# Nanobody variants against a Periconia EthD domain-containing protein

Target, an EthD domain-containing protein from Periconia: MSSSPTTPGLIITLLVKRKPNLTFNETYLHETHIPLVEKHWGPHGLINRTAARVLDETSEYAYSITMTWDSEEAWMKAAQDEEGMRSVREDVGGVTDGEVILIIGKVL

Starting nanobody, numbered sequentially: QVQLVESGGGLVQPGGRLRLSCAASGFTFSQAIMQWYRQSPGTERELVAAISPSDSYKDYGDSVKGRFTISRDNAKTTVYLEMNSLKPEDTATYYCSALENLRRYWGRGTQVTVSS

Computed backbone of the complex, before any changes:
């Protein structure tokens, strides 16, 4: 049974790896990058996104960004928006110079 | 290092069929959106088919819907395109594409020619 538009079916978690002199621009994230993401992916079923600083300073990851989506279909349709996908990907450098690991999971 | 290697192309008569394969390595295949694109000389590349990471959703270009089927085998890290009822206008170079970790990767392509 498909969920309503506000019930997530897919979670995408981005993890930023720690490194010496890691940059992470929180202001750019909130004032520029997130609005860009909303412009391109909001129409395709992105429900929510939340960024957090990892509290365990010994973790290999420094930050996480969690995106909730209506479904895998929603994510795939967003990915077919080639200009949106490129715009978001290319703008990541304004947020961080760290390596980003993406994890995709189906909601249980 | 990412590799996408297409195979199975060739010359076939109208109404015929072909099965393309794309062997993938160097990325987390089970998280990738896998796609087939095609391009003829003098035209823009067009999406033929796409399949979601868990294969729960598939999408097709209007001109191939009902004739082509995309599938994937995550254990073999391979994506397939079954092409039936081939027409001369399906003649093109077919490219495997993967979107993983917000990055798009391309194979070198395999030629499909539909001619009498």
């Amino acid at each position: 049974m498909s969920s309503s538009p506000t019930t997530p079916g897919l979670i995408i978690t981005l993890l930023v790896k720690r490194k010496p002199n890691l940059t992470f621009n929180e202001t750019y994230l909130h004032e520029t990058h997130i609005p860009l993401v909303e412009k391109h992916w909001g129409p395709h079923g992105l429900i929510n996104r939340t960024a957090a600083r990892v509290l365990d300073e010994t973790s290999e990851y420094a930050y996480s960004i969690t995106m909730t989506w209506d479904s895998e279909e929603a994510w795939m349709k967003a990915a077919q928006d080639e200009e949106g996908m490129r715009s978001v990907r290319e703008d990541v450098g304004g947020v961080t110079d760290g390596e980003v690991i993406l994890i995709i999971g189906k909601v249980l | 290092q990412v590799q996408l290697v297409e195979s199975g192309g060739g010359l076939v008569q109208p109404g015929g069929r072909l099965r393309l394969s794309c062997a993938a390595s160097g990325f987390t295949f089970s998280q990738a959106i896998m796609q087939w694109y095609r391009q003829s000389p003098g035209t823009e590349r067009e999406l033929v088919a796409a399949i979601s990471p868990s294969d729960s959703y598939k999408d097709y270009g209007d001109s191939v819907k009902g004739r082509f089927t995309i599938s994937r085998d995550n254990a073999k890290t391979t994506v397939y395109l079954e092409m039936n009822s081939l027409k001369p206008e399906d003649t093109a170079t077919y490219y495997c594409s993967a979107l993983e970790n917000l990055r798009r990767y391309w194979g070198r392509g395999t030629q499909v020619t539909v001619s009498s």

All structures and outcomes below are predictions from a structural model, unverified by measurement.

## Ile33 to Pro, Ser52 to Asp

The starting nanobody was the first template. Its Ile33 (CDR1) packed against target Trp75 and Met76, and Ser52 (CDR2) hydrogen-bonded to target Glu72. When both changes were introduced, predicted binding weakened sharply, and the template was kept. Pro33 retained only Met76, while Asp52 put a negative charge beside Glu72, probably causing repulsion.

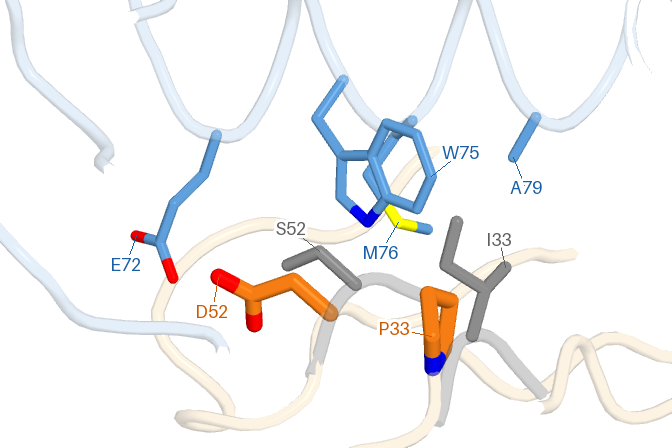
Ile33 to Pro and Ser52 to Asp near target Glu72, Trp75 and Met76 (old side chains gray, new orange, target blue). Each close-up shows one of several predicted models, with close polar atoms joined by dashes; the text follows the consensus of the predictions, so the two can differ.

## Ser52 to Ala, Tyr57 to His

Alongside Ser52, Tyr57 (CDR2) contacted target Glu73 and Met76 and hydrogen-bonded to Lys77. Computation placed this variant level with the template, which stayed. Ala52 still touched Glu72 and His57 touched Glu73, suggesting that the two lost hydrogen bonds were dispensable.

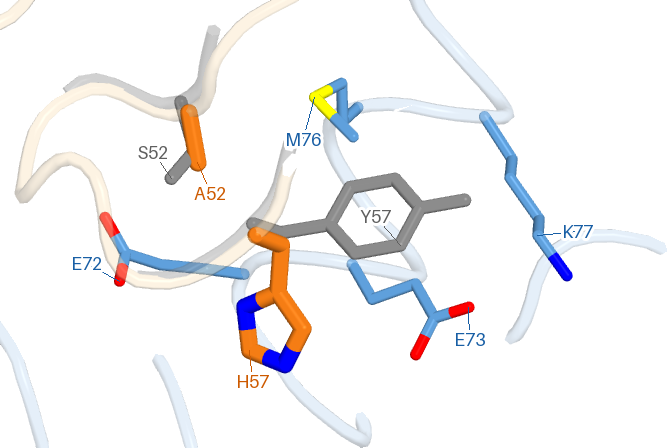
Ser52 to Ala and Tyr57 to His near target Glu72, Glu73 and Lys77.

## Leu99 to Gly, Leu102 to Phe

In CDR3, Leu99 lay against target Ala79 and Met85, and Leu102 against target Trp41, Trp75, Arg89 and Leu102. The model suggested far lower affinity, and the variant was discarded. It could not be placed reliably on the target, so contacts offered no explanation.

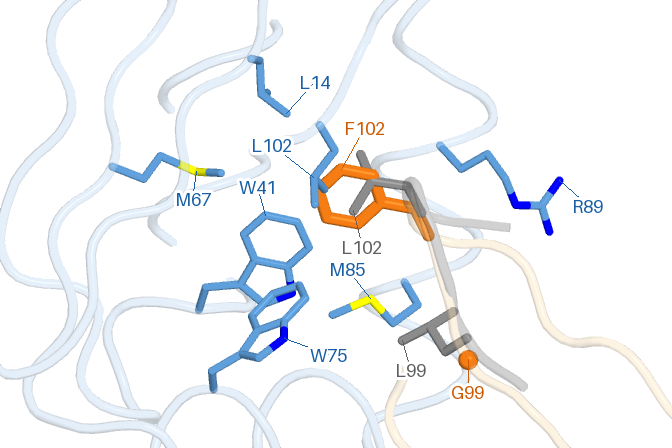
Leu99 to Gly and Leu102 to Phe near target Trp41, Trp75 and Met85.

## Ile51 to Phe, Leu102 to Thr

Ile51 (CDR2) grazed target Met76, whereas binder Leu102 occupied the largely hydrophobic site around Trp41 and Trp75. Under these changes the predicted interface became weaker, so neither was kept. Phe51 remained peripheral. Thr102 kept Trp41 and reached Met85 but lost target Trp75 and Leu102, probably being too short and polar for the site.

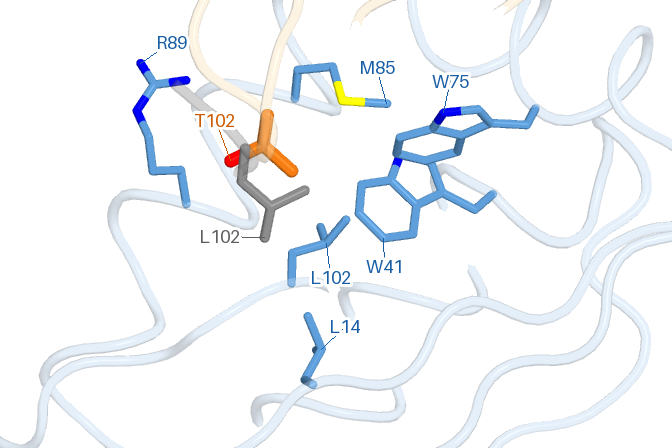
Leu102 to Thr near target Trp41, Trp75 and Met85.

## Asp55 to Gly, Arg104 to Tyr

Asp55 (CDR2) had no stable target contact, and Arg104 (CDR3) formed a salt bridge with target Glu82. With both changes, predicted binding improved, and this variant became the template. Tyr104 packed against Glu82 and Met85 and hydrogen-bonded to the Ala79 backbone. These contacts may have helped, although Gly55, still away from the target, could have contributed through loop shape.

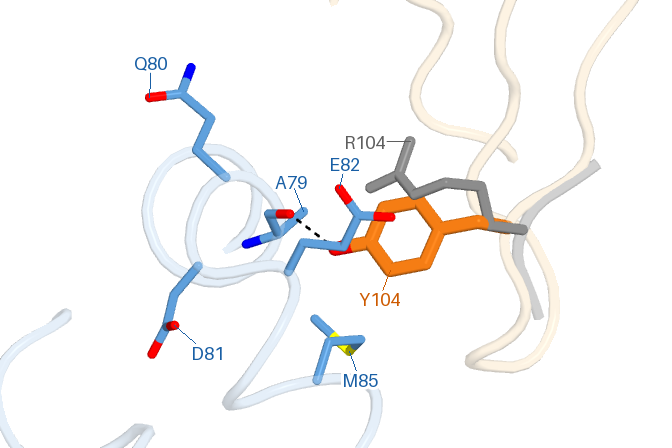
Arg104 to Tyr near target Ala79, Glu82 and Met85.

## Ser52 to Asn, Tyr57 to Asn

Ser52 bonded to target Glu72, while Tyr57 now bonded to Glu73 and covered Met76. The variant's predicted binding fell below the template's, and it was set aside. Both asparagines hydrogen-bonded to Glu72, but position 57 lost its packing and binder Gln31 lost its backbone bonds to the target. Polar contacts apparently could not replace the ring.

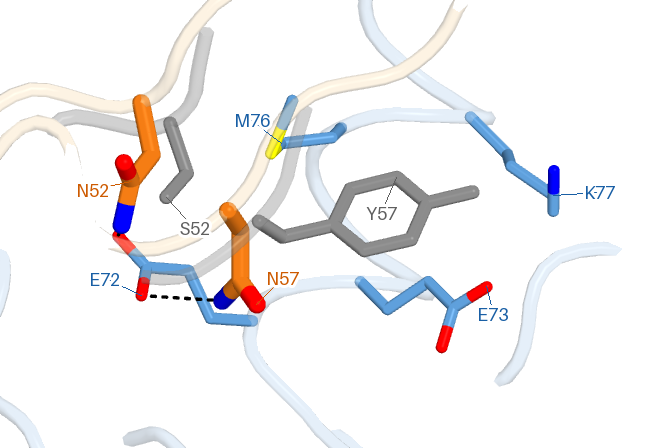
Ser52 to Asn and Tyr57 to Asn near target Glu72, Glu73 and Met76.

## Ser52 to Leu, Tyr57 to Leu

The same residues, bonded to target Glu72 and Glu73, were made hydrophobic. The model suggested lower affinity, leaving the template in place. Both leucines packed against Glu72 and Met76 without hydrogen bonding, and binder Gln31 and Ile33 lost contacts. Extra bulk at 52 may have displaced CDR1.

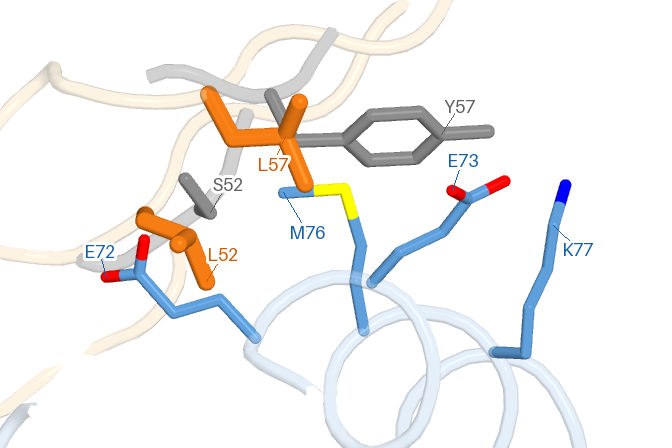
Ser52 to Leu and Tyr57 to Leu near target Glu72, Glu73 and Met76.

## Ala50 to Tyr, Leu99 to Phe

Ala50 (CDR2) touched target Met76, and Leu99 touched Ala79 and Met85. With the two rings, the modelled interface became weaker, and the variant was dropped. Tyr50 additionally reached target Gln80 and Phe99 reached Trp75, but binder Ser52 lost its bond to Glu72, possibly through crowding.

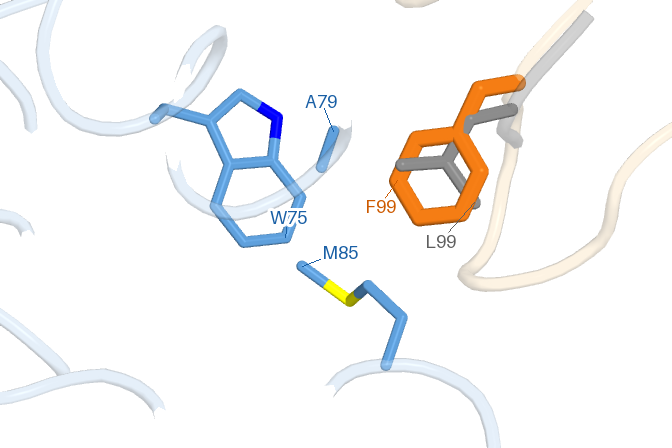
Leu99 to Phe near target Trp75, Ala79 and Met85.

## Asn101 to Asp, Tyr104 to Phe

Asn101 (CDR3) hydrogen-bonded to the backbone of target Val100 and Leu102, and Tyr104 to that of Ala79. When both were replaced, predicted binding was essentially unchanged, and the template stayed. Asp101 made only marginal contact, while Phe104 retained its packing on Glu82 and Met85. These backbone bonds seemed to contribute little.

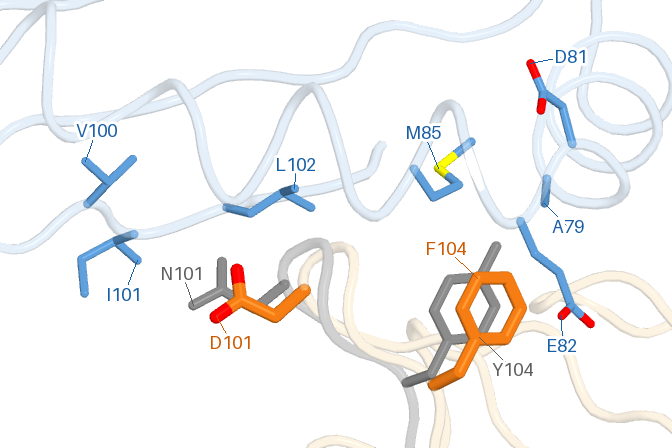
Asn101 to Asp and Tyr104 to Phe near target Ala79, Met85 and Val100.

## Gln31 to Leu, Lys58 to Val

Gln31 (CDR1) hydrogen-bonded to the backbone of target Leu102 and Ile104 and touched Ile103; Lys58 (CDR2) only brushed Met76. Computation placed the variant far below the template, which was retained. Val58 stayed peripheral, while Leu31 nearly lost contact. The likelier cause was that leucine lacks an amide to bond with the target strand.

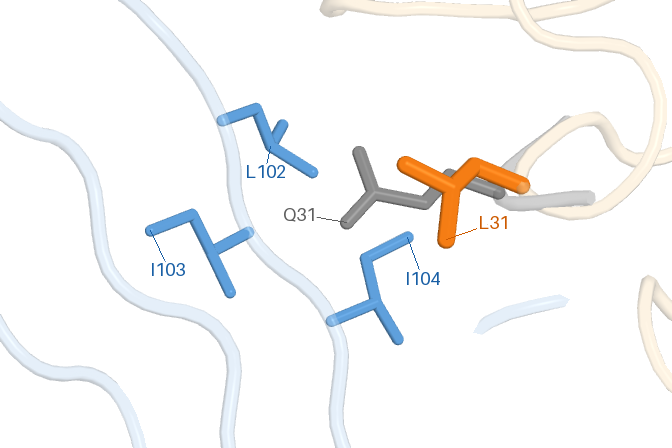
Gln31 to Leu near target Leu102, Ile103 and Ile104.

## Arg103 to Lys, Tyr104 to Pro

Arg103 (CDR3) rested against the like-charged target Arg89, and Tyr104 contacted Ala79, Glu82 and Met85. The model left affinity about where it was, and neither change was adopted. Lys103 drew away from Arg89, which Pro104 now touched. Relief of repulsion may have offset the lost packing, or the ring was inessential.

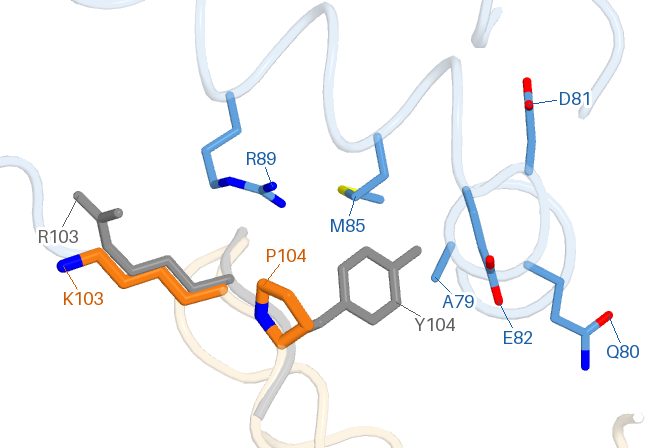
Arg103 to Lys and Tyr104 to Pro near target Glu82, Met85 and Arg89.

## Ile51 to Val, Arg103 to Asp

Ile51 skimmed target Met76, and Arg103 faced Arg89. Under these changes the predicted interface became neither stronger nor weaker, so the template remained. Val51 stayed marginal. Asp103 formed a salt bridge with Arg89, whose benefit may have been cancelled by the cost of shedding water.

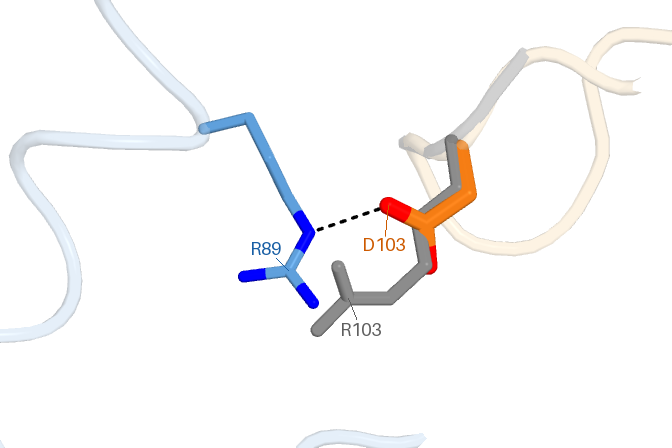
Arg103 to Asp beside target Arg89.

## Ser52 to Asp, Lys58 to Arg

Ser52 bonded to target Glu72, and Lys58 lay at the fringe of Met76. With both substitutions, predicted binding weakened, and they were discarded. Arg58 remained peripheral. Asp52 again faced Glu72 and binder Ser54 again lost its backbone bond to that glutamate, consistent with repulsion.

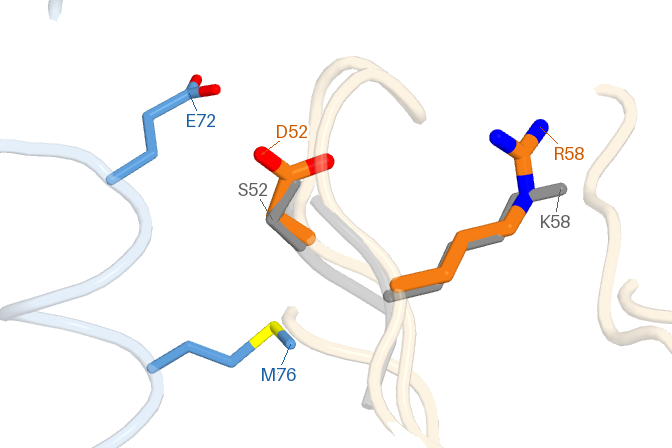
Ser52 to Asp and Lys58 to Arg near target Glu72 and Met76.

## Ile33 to Leu, Asp59 to His

Ile33 contacted target Trp75 and Met76, while Asp59 (CDR2) formed a salt bridge with Lys77 and a hydrogen bond with Gln80. Computation placed this variant below the template, which stayed. Leu33 kept only Met76, and His59 lost both polar interactions. Either altered branching or the missing charge could have been responsible.

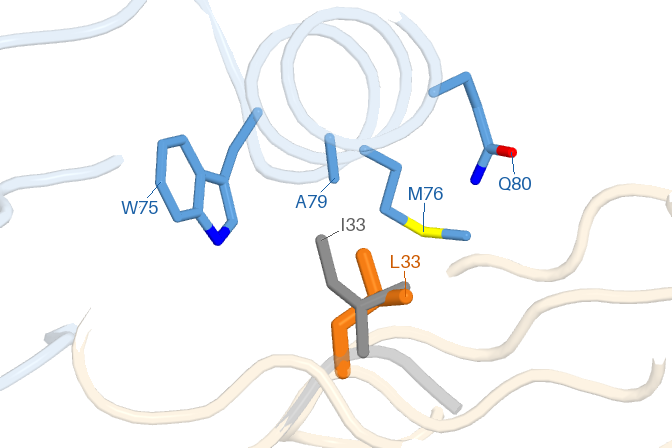
Ile33 to Leu near target Trp75 and Met76.

## Pro53 to Leu, Asn101 to Gln

Pro53 (CDR2) hardly reached target Glu72, and Asn101 bonded to the backbone of target Val100 and Leu102. The model suggested higher affinity, making this variant the template. Leu53 packed against target Ile104 and bonded to Glu72 through its own backbone, which, unlike proline's, can donate a hydrogen bond. Gln101 bonded to and packed against target Leu102. Together, these gains apparently outweighed contacts lost by binder Gln31 and Ser56.

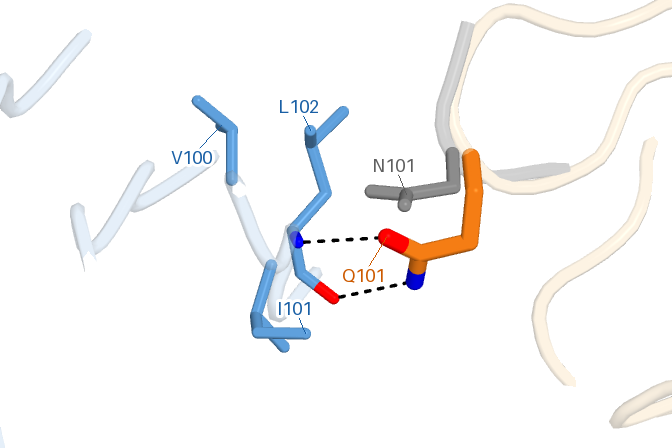
Asn101 to Gln near target Val100 and Leu102.

## Ser54 to Arg, Leu102 to Asn

Ser54 (CDR2) bonded to target Glu72 through both backbone and side chain, and binder Leu102 sat against Trp41 and Trp75. Under these changes the predicted interface became much weaker, and neither was kept. Arg54 scarcely touched Glu72 despite its opposite charge, and Asn102 lost both tryptophans. Two anchors had probably been disrupted at once.

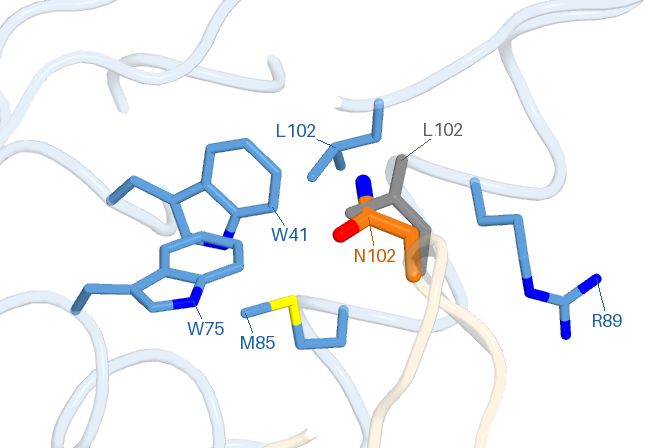
Leu102 to Asn near target Trp41, Trp75 and Arg89.

## Ile33 to Val, Tyr57 to Phe

Ile33 now touched target Trp75, Met76 and Ala79, while Tyr57 packed against Glu72, Glu73 and Met76. When both were trimmed, predicted binding improved, and the changes were adopted. Val33 gave up Trp75, and Phe57 kept the same partners, so the contacts did not explain the gain.

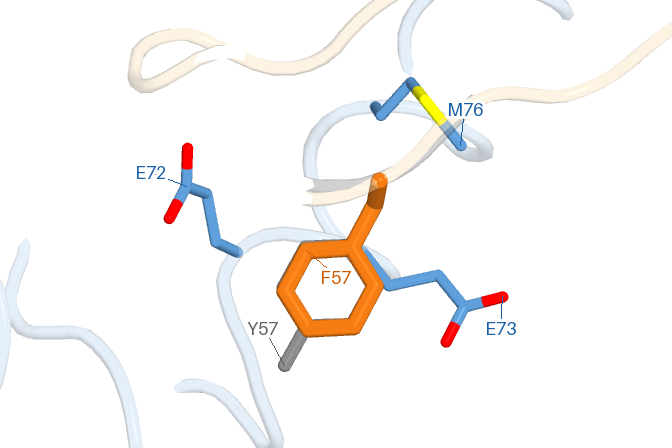
Tyr57 to Phe near target Glu72, Glu73 and Met76.

## The final design and what the predictions favored

The best design combined Val33, Leu53, Gly55, Phe57, Gln101 and Tyr104. Its interface was modelled confidently, and its predicted binding far exceeded that of the starting nanobody.

Final sequence: QVQLVESGGGLVQPGGRLRLSCAASGFTFSQAVMQWYRQSPGTERELVAAISLSGSFKDYGDSVKGRFTISRDNAKTTVYLEMNSLKPEDTATYYCSALEQLRYYWGRGTQVTVSS

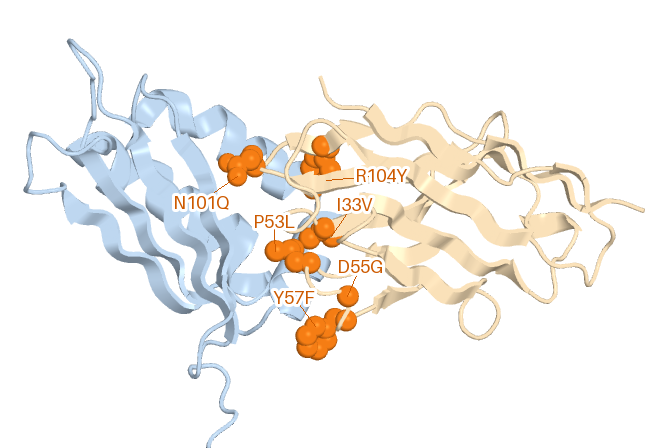
The final complex, with the target pale blue, the binder pale orange and changed side chains as orange spheres.

Because changes came in pairs, individual preferences remained inferences. The predictions favored moderately sized aliphatic residues against the target's hydrophobic surface: binder Leu102 at Trp41 and Trp75, Leu99 at Ala79 and Met85, and Val or Ile at 33 against Met76. Around target Glu72, they favored a small uncharged residue at 52, serine at 54 and an aromatic ring at 57. Along the target strand, they favored Gln31 and the pairing of Leu53 with Gln101, while Asp59 complemented target Lys77. Positions 103 and 104 were tolerant, although Tyr104 with Gly55 was preferred to the original pair.

The predictions argued against negative charge or bulk at binder position 52, polar residues at 102, leucine at 31 and paired rings at 50 and 99. Extra contacts or salt bridges alone did not ensure stronger predicted binding.